# Recognizing a helix and sheet on an archaeal GYD domain protein

This site on a GYD domain-containing protein from Archaea poses a problem of mixed chemistry. A helix displays methionine, valine and alanine among charged residues, while the neighbouring sheet offers hydroxyl and backbone groups. A binder must cover the nonpolar surface and still compensate any polar group that it takes out of water.

Target sequence: MYTTCGESMRYIVLSRLTDEGAETLKEKPERVKEVNQELEKMGVKVIEQYAVFGEYDFVNIIEADDPAVVMKAMVELASRGTIRTVTMPAIPVDEFLEKLKS

Starting minibinder, 67 residues: QPALRFSPEIVEEVNNFLQSHLDLGLDEQVRKVLEELEKDAEEQDPEIAARLRRMIQRFYAALEARQ

In silico complex, binder last:
């Protein structure tokens, strides 16, 4: 596990808007920040968030104490029918390289 | 807040999440959430629940095979 005592887990989330999600965003752009607040109440902290161009629409860097917290949050988002995500646990590249030296 | 709505998209989302953790292993809290999702899905949509159960069982088998 990447987590040691007291450390949170970091994830990279690639999101694509559904047709419904894109319509909602066009009508209510503030919804992006409202969703971030809802994630925070679930225990998922949004560290950085980018609008991107191409196959995906957003990239989020998030943290949470436990993979279960992240899975619950992503299932909740998926159930709304507005986005689809690919969620990947992540570590800083320097930490990854250090683990290779062991 | 609306009740959790189960759909094929949720099965795909859970599968993607689990696949990204295949090399990391599965902690007990994730197992408990999966059991809760199966139970909740069964009460709402037995066909989706069956798909979710089969996907989860395949994931557990893949974890075991990697030992």
């Amino acid at each position: 596990m990447y987590t040691t005592c007291g450390e949170s887990m970091r994830y990279i989330v690639l999101s694509r808007l559904t047709d419904e999600g894109a319509e909602t965003l066009k009508e209510k752009p503030e919804r992006v920040k409202e969703v971030n607040q809802e994630l925070e109440k679930m225990g998922v902290k949004v560290i950085e968030q980018y609008a991107v161009f191409g196959e995906y629409d957003f990239v989020n860097i998030i943290e949470a104490d436990d993979p279960a917290v992240v899975m619950k949050a992503m299932v909740e988002l998926a159930s709304r029918g507005t986005i689809r995500t690919v969620t990947m646990p992540a570590i800083p590249v320097d930490e990854f390289l250090e683990k290779l030296k062991s | 807040q609306p009740a959790l709505r189960f759909s094929p998209e949720i099965v795909e989302e859970v599968n993607n999440f689990l696949q990204s953790h295949l090399d990391l292993g599965l902690d007990e809290q994730v197992r408990k959430v999966l059991e809760e999702l199966e139970k909740d899905a069964e009460e709402q949509d037995p066909e989706i629940a069956a798909r979710l159960r089969r996907m989860i069982q395949r994931f557990y088998a893949a974890l075991e095979a990697r030992q």

All structures and binding outcomes described here come from computation, and none has been measured.

At the start, the binder's first helix spans both surfaces. Its E13, S20 and H21 hydrogen-bond to target T85, T87 and Y11, respectively, and its F17 lies among target Y11, P67, V70, M71 and T87. From the second helix, binder V30, V33 and L34 gather around target M71. Each design below modifies the best design so far.

## N16→Q

N16→Q is expected to enhance affinity. The asparagine, on the binder's first helix, only grazes target T85. Glutamine rests against target V86 and T87 and hydrogen-bonds to the T87 backbone, suggesting that one more methylene brings the amide within reach of the sheet. Binder E9 loses contact with target R84, but the edit is kept.

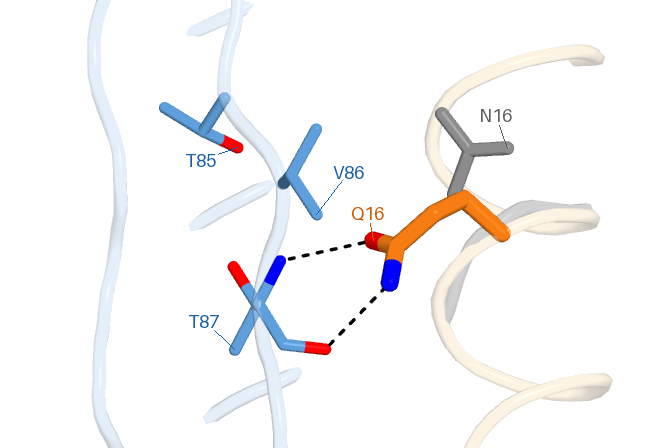
N16→Q, with the old side chain in gray, the new one in orange, and target T85, V86 and T87 in blue. Here and below, any dashes link polar atoms that lie close in one sampled model; only those that persist from model to model count as bonds in the text.

## L26→G/L34→F

The L26→G/L34→F design ranks far worse and is dropped. Beforehand, binder loop residue L26 touches target P67, and second-helix L34 touches target M71. The variant cannot be placed reliably. A looser loop or a crowded aromatic ring could be responsible, but the two effects cannot be separated.

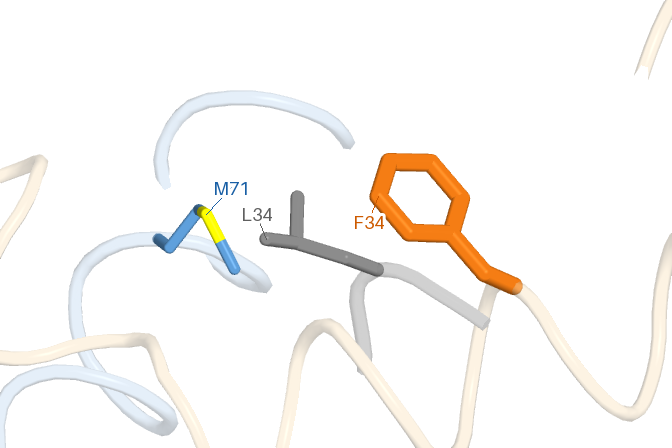
L34→F beside target M71, with the variant laid onto the earlier design's pose.

## F17→M

F17→M is predicted to impair binding severely, so phenylalanine stays. Its ring bridges the target's helix (P67, V70, M71) and sheet (Y11, T87), whereas the methionine design has no dependable binding geometry. Methionine is also nonpolar, so the ring's breadth and rigidity probably matter.

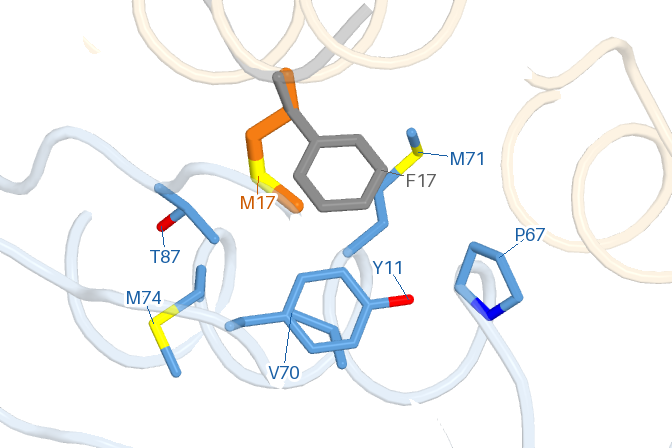
F17→M among target Y11, P67, V70, M71, M74 and T87.

## R5→K

R5→K leaves the ranking essentially unchanged and is not adopted. From this binder loop, either cation merely brushes target S79, so arginine's guanidinium group appears to offer nothing special. A new contact between binder I10 and target A78 brings no evident benefit.

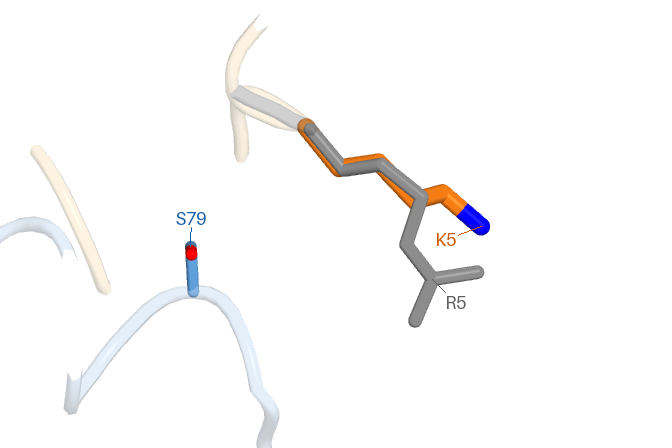
R5→K near target S79.

## L24→E

With L24→E, affinity is expected to fall, and leucine is retained. This first-helix residue lies against target P89, while glutamate only skims target Y2, M9 and P89. A carboxylate is probably a poor partner for proline's nonpolar ring. Binder E13 also loses its hydrogen bond to the target T85 backbone.

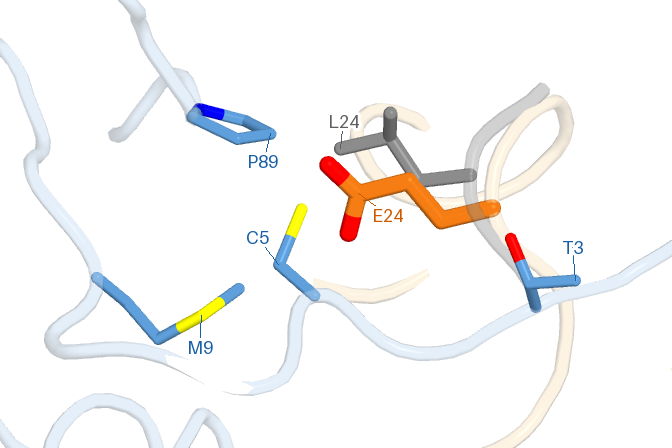
L24→E with target T3, C5, M9 and P89.

## L18→K

L18→K ranks far worse and is discarded. The first-helix leucine hardly reaches target M71, yet the lysine design has no trustworthy placement. So little contact does not explain the loss. Perhaps leucine supports the binder's own core, where a charge would be costly.

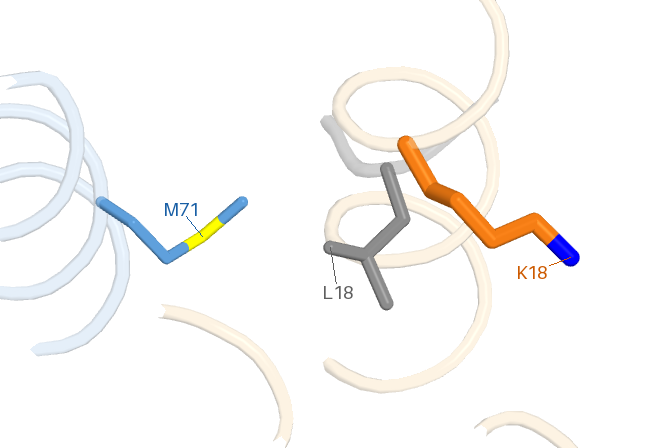
L18→K near target M71.

## S20→A

S20→A is predicted to improve binding and is carried forward. This first-helix position trades a hydrogen bond to the target T87 backbone for packing against target P89. Binder E9 and E13 gain contact with target R84, and binder L4 with target S79, although E13 leaves target A78. Serine's bond may scarcely repay the cost of shedding water, and alanine also favors a helix.

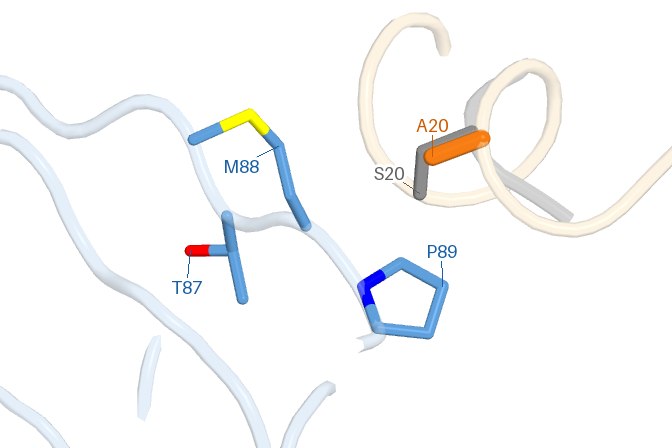
S20→A beside target T87, M88 and P89.

## Q29→E/D40→Q

Together, Q29→E/D40→Q rank better, and both second-helix edits join the best design so far. Binder Q29 lies against target D66, whereas E29 only grazes target D66 and A68. Position 40 makes no lasting target contact in either form. Elsewhere, binder R5 gains a backbone hydrogen bond to target S79. The local contacts do not explain the gain, and neither edit can be credited alone.

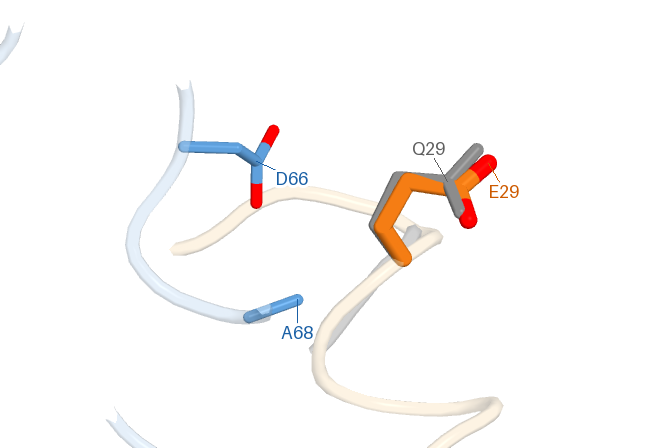
Q29→E near target D66 and A68.

## E29→G

E29→G is expected to reduce affinity, so glutamate remains. Glycine keeps only a marginal contact with target A68. Binder R5 gains hydrogen bonds to the backbone of target S79 and R80, and binder H21 reaches target P67, but these do not compensate. The cost may lie in glycine's tendency to destabilize helices.

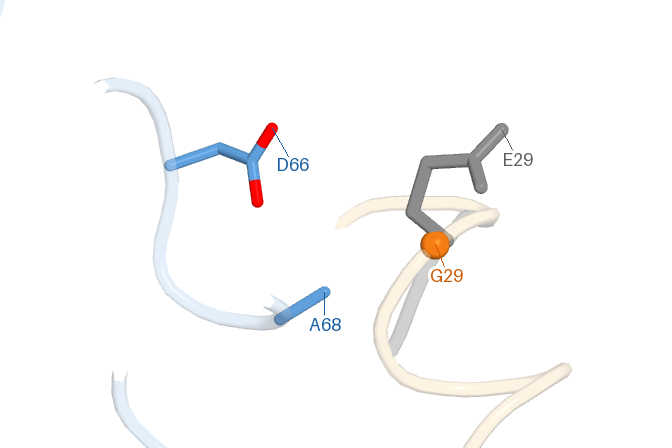
E29→G near target D66 and A68.

## D27→N/V33→Y

D27→N/V33→Y is predicted to impair binding greatly, and neither second-helix edit is kept. N27 removes a negative charge near target D66 and makes no persistent contact. V33 touches target M71 and K72, while tyrosine lies against target P67, A68 and M71 and hydrogen-bonds to Y11 and the P67 backbone.

The binder shifts, however, losing hydrogen bonds from its R5 to target S79 and from its E13 to the target T85 backbone. Tyrosine's bulk may force a poorer fit, though its effect is not isolated.

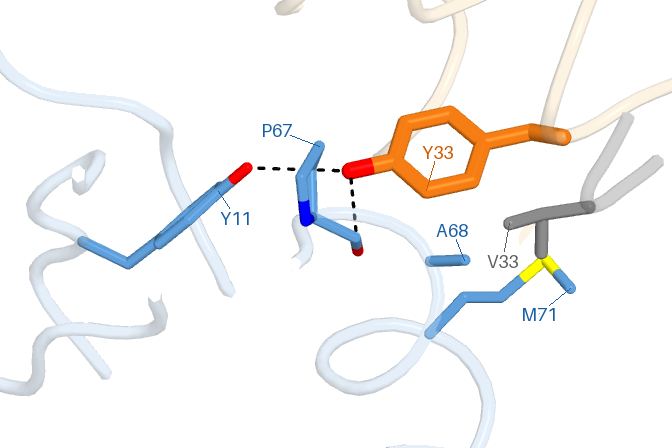
V33→Y with target Y11, P67, A68 and M71, and the old binder laid onto the new pose.

## E13→Q/L34→M

The pair E13→Q/L34→M ranks worse and is set aside. Q13 preserves both hydrogen bonds to target T85, but packs against target A78 and T85 instead of R84. M34, like leucine, touches target M71. Binder I10 and F17 lose contact with target A78 and M74, respectively. Removing a negative charge near R84 is a plausible cost, but either edit could contribute.

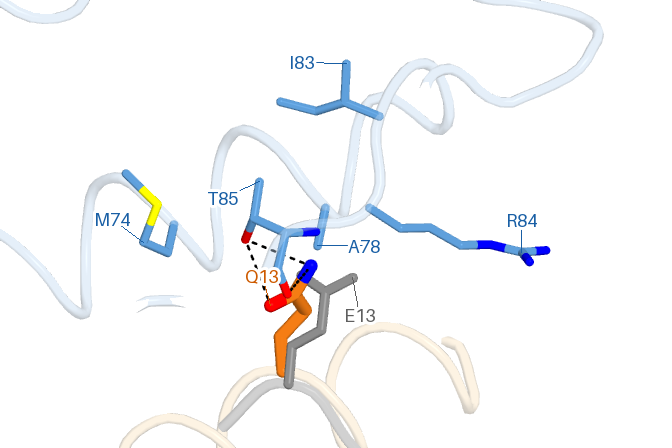
E13→Q with target M74, A78, I83, R84 and T85.

## L34→W

Predicted binding is about the same with L34→W, which is not retained. Tryptophan gives up leucine's contact with target M71, and the binder repositions. Its L4, F6 and V14 gain target K72, V75 and M71, respectively, while its R5 and E13 each lose a hydrogen bond. These changes may offset one another, and bulk at position 34 is apparently tolerable.

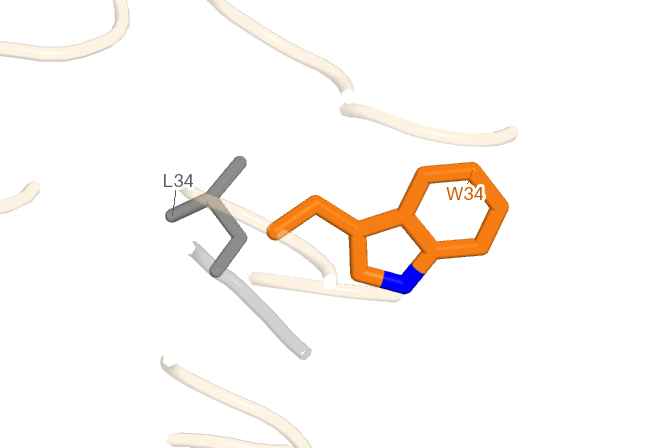
L34→W, with the old binder laid onto the new pose and no target residue close enough to draw.

## E43→H

E43→H is expected to enhance affinity and is carried forward. Neither side chain at this second-helix position steadily engages the target. The binder shifts, bringing its L4, F6 and V14 onto target K72, V75 and M71. It gives up backbone hydrogen bonds involving target S79 and T85, and its E9 leaves target R84. Much the same exchange accompanies the neutral L34→W, so contacts alone do not account for the improvement.

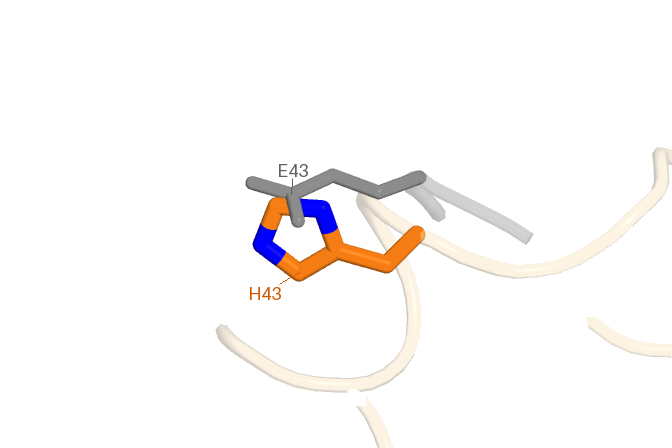
E43→H, with the old binder laid onto the new pose and no target residue within drawing range.

## D45→P

D45→P makes no appreciable difference to the ranking, and aspartate stays. Neither residue holds a target contact, and this binder loop seems to accept proline's restricted backbone.

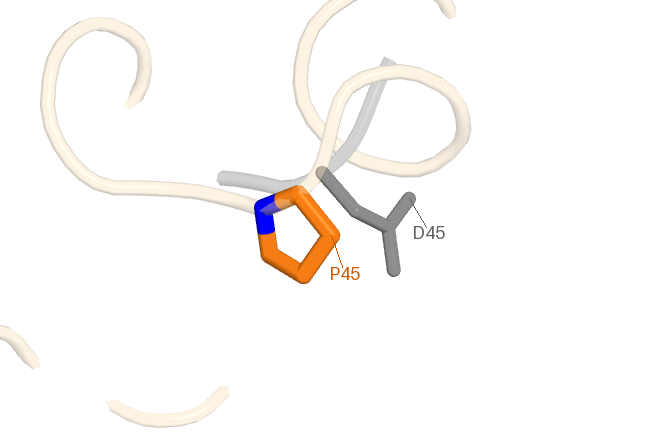
D45→P, with no target residue near enough to show.

## E36→W

E36→W is expected to reduce affinity sharply and is rejected. On the second helix, glutamate lies along target A68, M71 and K72, while tryptophan covers M71, K72 and V75. Binder L4, F17 and K32 lose target K72, M74 and P67, respectively, although F17 gains P67. The large ring may disturb neighbouring packing, and it cannot complement the target lysine's charge.

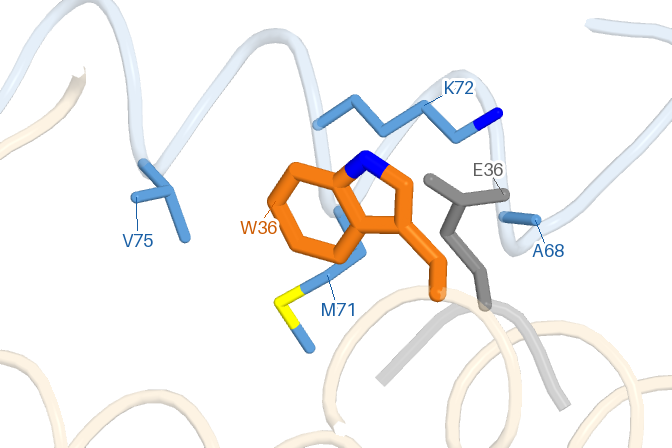
E36→W against target A68, M71, K72 and V75.

## V14→W

The V14→W design ranks far worse, leaving valine in place. From the first helix, valine touches target M71, and tryptophan reaches target V75 as well. Meanwhile, binder I10 loses target V75 and S79, and binder L4 loses target K72. The indole probably wins its contact by displacing groups that already fit.

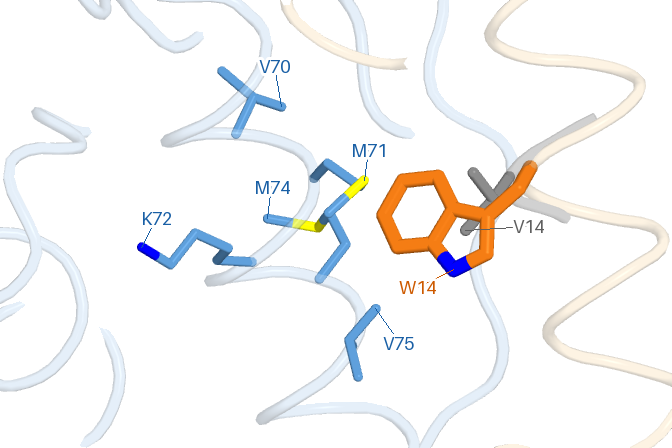
V14→W with target V70, M71, K72, M74 and V75.

## L52→I

L52→I leaves expected affinity about level and is not taken up. Neither isomer makes sustained target contact from the third helix, consistent with a conservative exchange outside the interface.

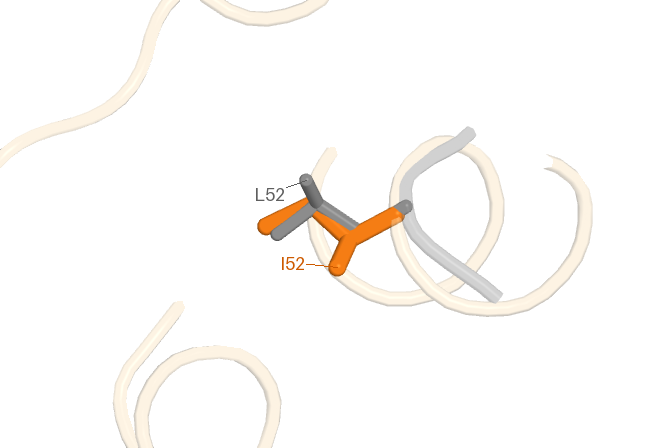
L52→I, with no target residue close enough to appear.

## N16→Q/S20→A/Q29→E/D40→Q/E43→H

The best design overall carries these five edits. It ranks far better than the starting design, and its interface is predicted with confidence.

Final sequence: QPALRFSPEIVEEVNQFLQAHLDLGLDEEVRKVLEELEKQAEHQDPEIAARLRRMIQRFYAALEARQ

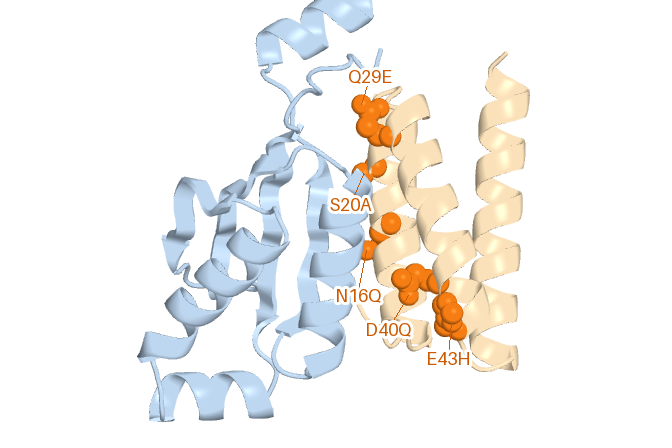
The whole final complex, with the target in pale blue, the binder in pale orange, and side chains that differ from the start as orange spheres.

## What this target wants from a binder

The predictions favor an aromatic ring at binder F17, bridging the target's helix and sheet. Around it, compact nonpolar side chains cover the helix: binder V14, V33 and L37 meet target M71, while binder L4 and I10, joined by F6, meet target V75. Target P89 is suited by binder A20, L24 and L26.

Polar groups complete the modelled interface. Binder H21 hydrogen-bonds to target Y11, binder E13 forms a salt bridge with target R84, and binder E36 lies against target K72. The predictions also favor binder Q16, although its early hydrogen bond is not evident in the final pose, along with H43 and the E29/Q40 pair, whose benefits remain unexplained.

They disfavor methionine at binder position 17, lysine at 18, glutamate at 24, glycine at 29, and tryptophan at 14 or 36. On this surface, a new contact has to be weighed against the packing it displaces.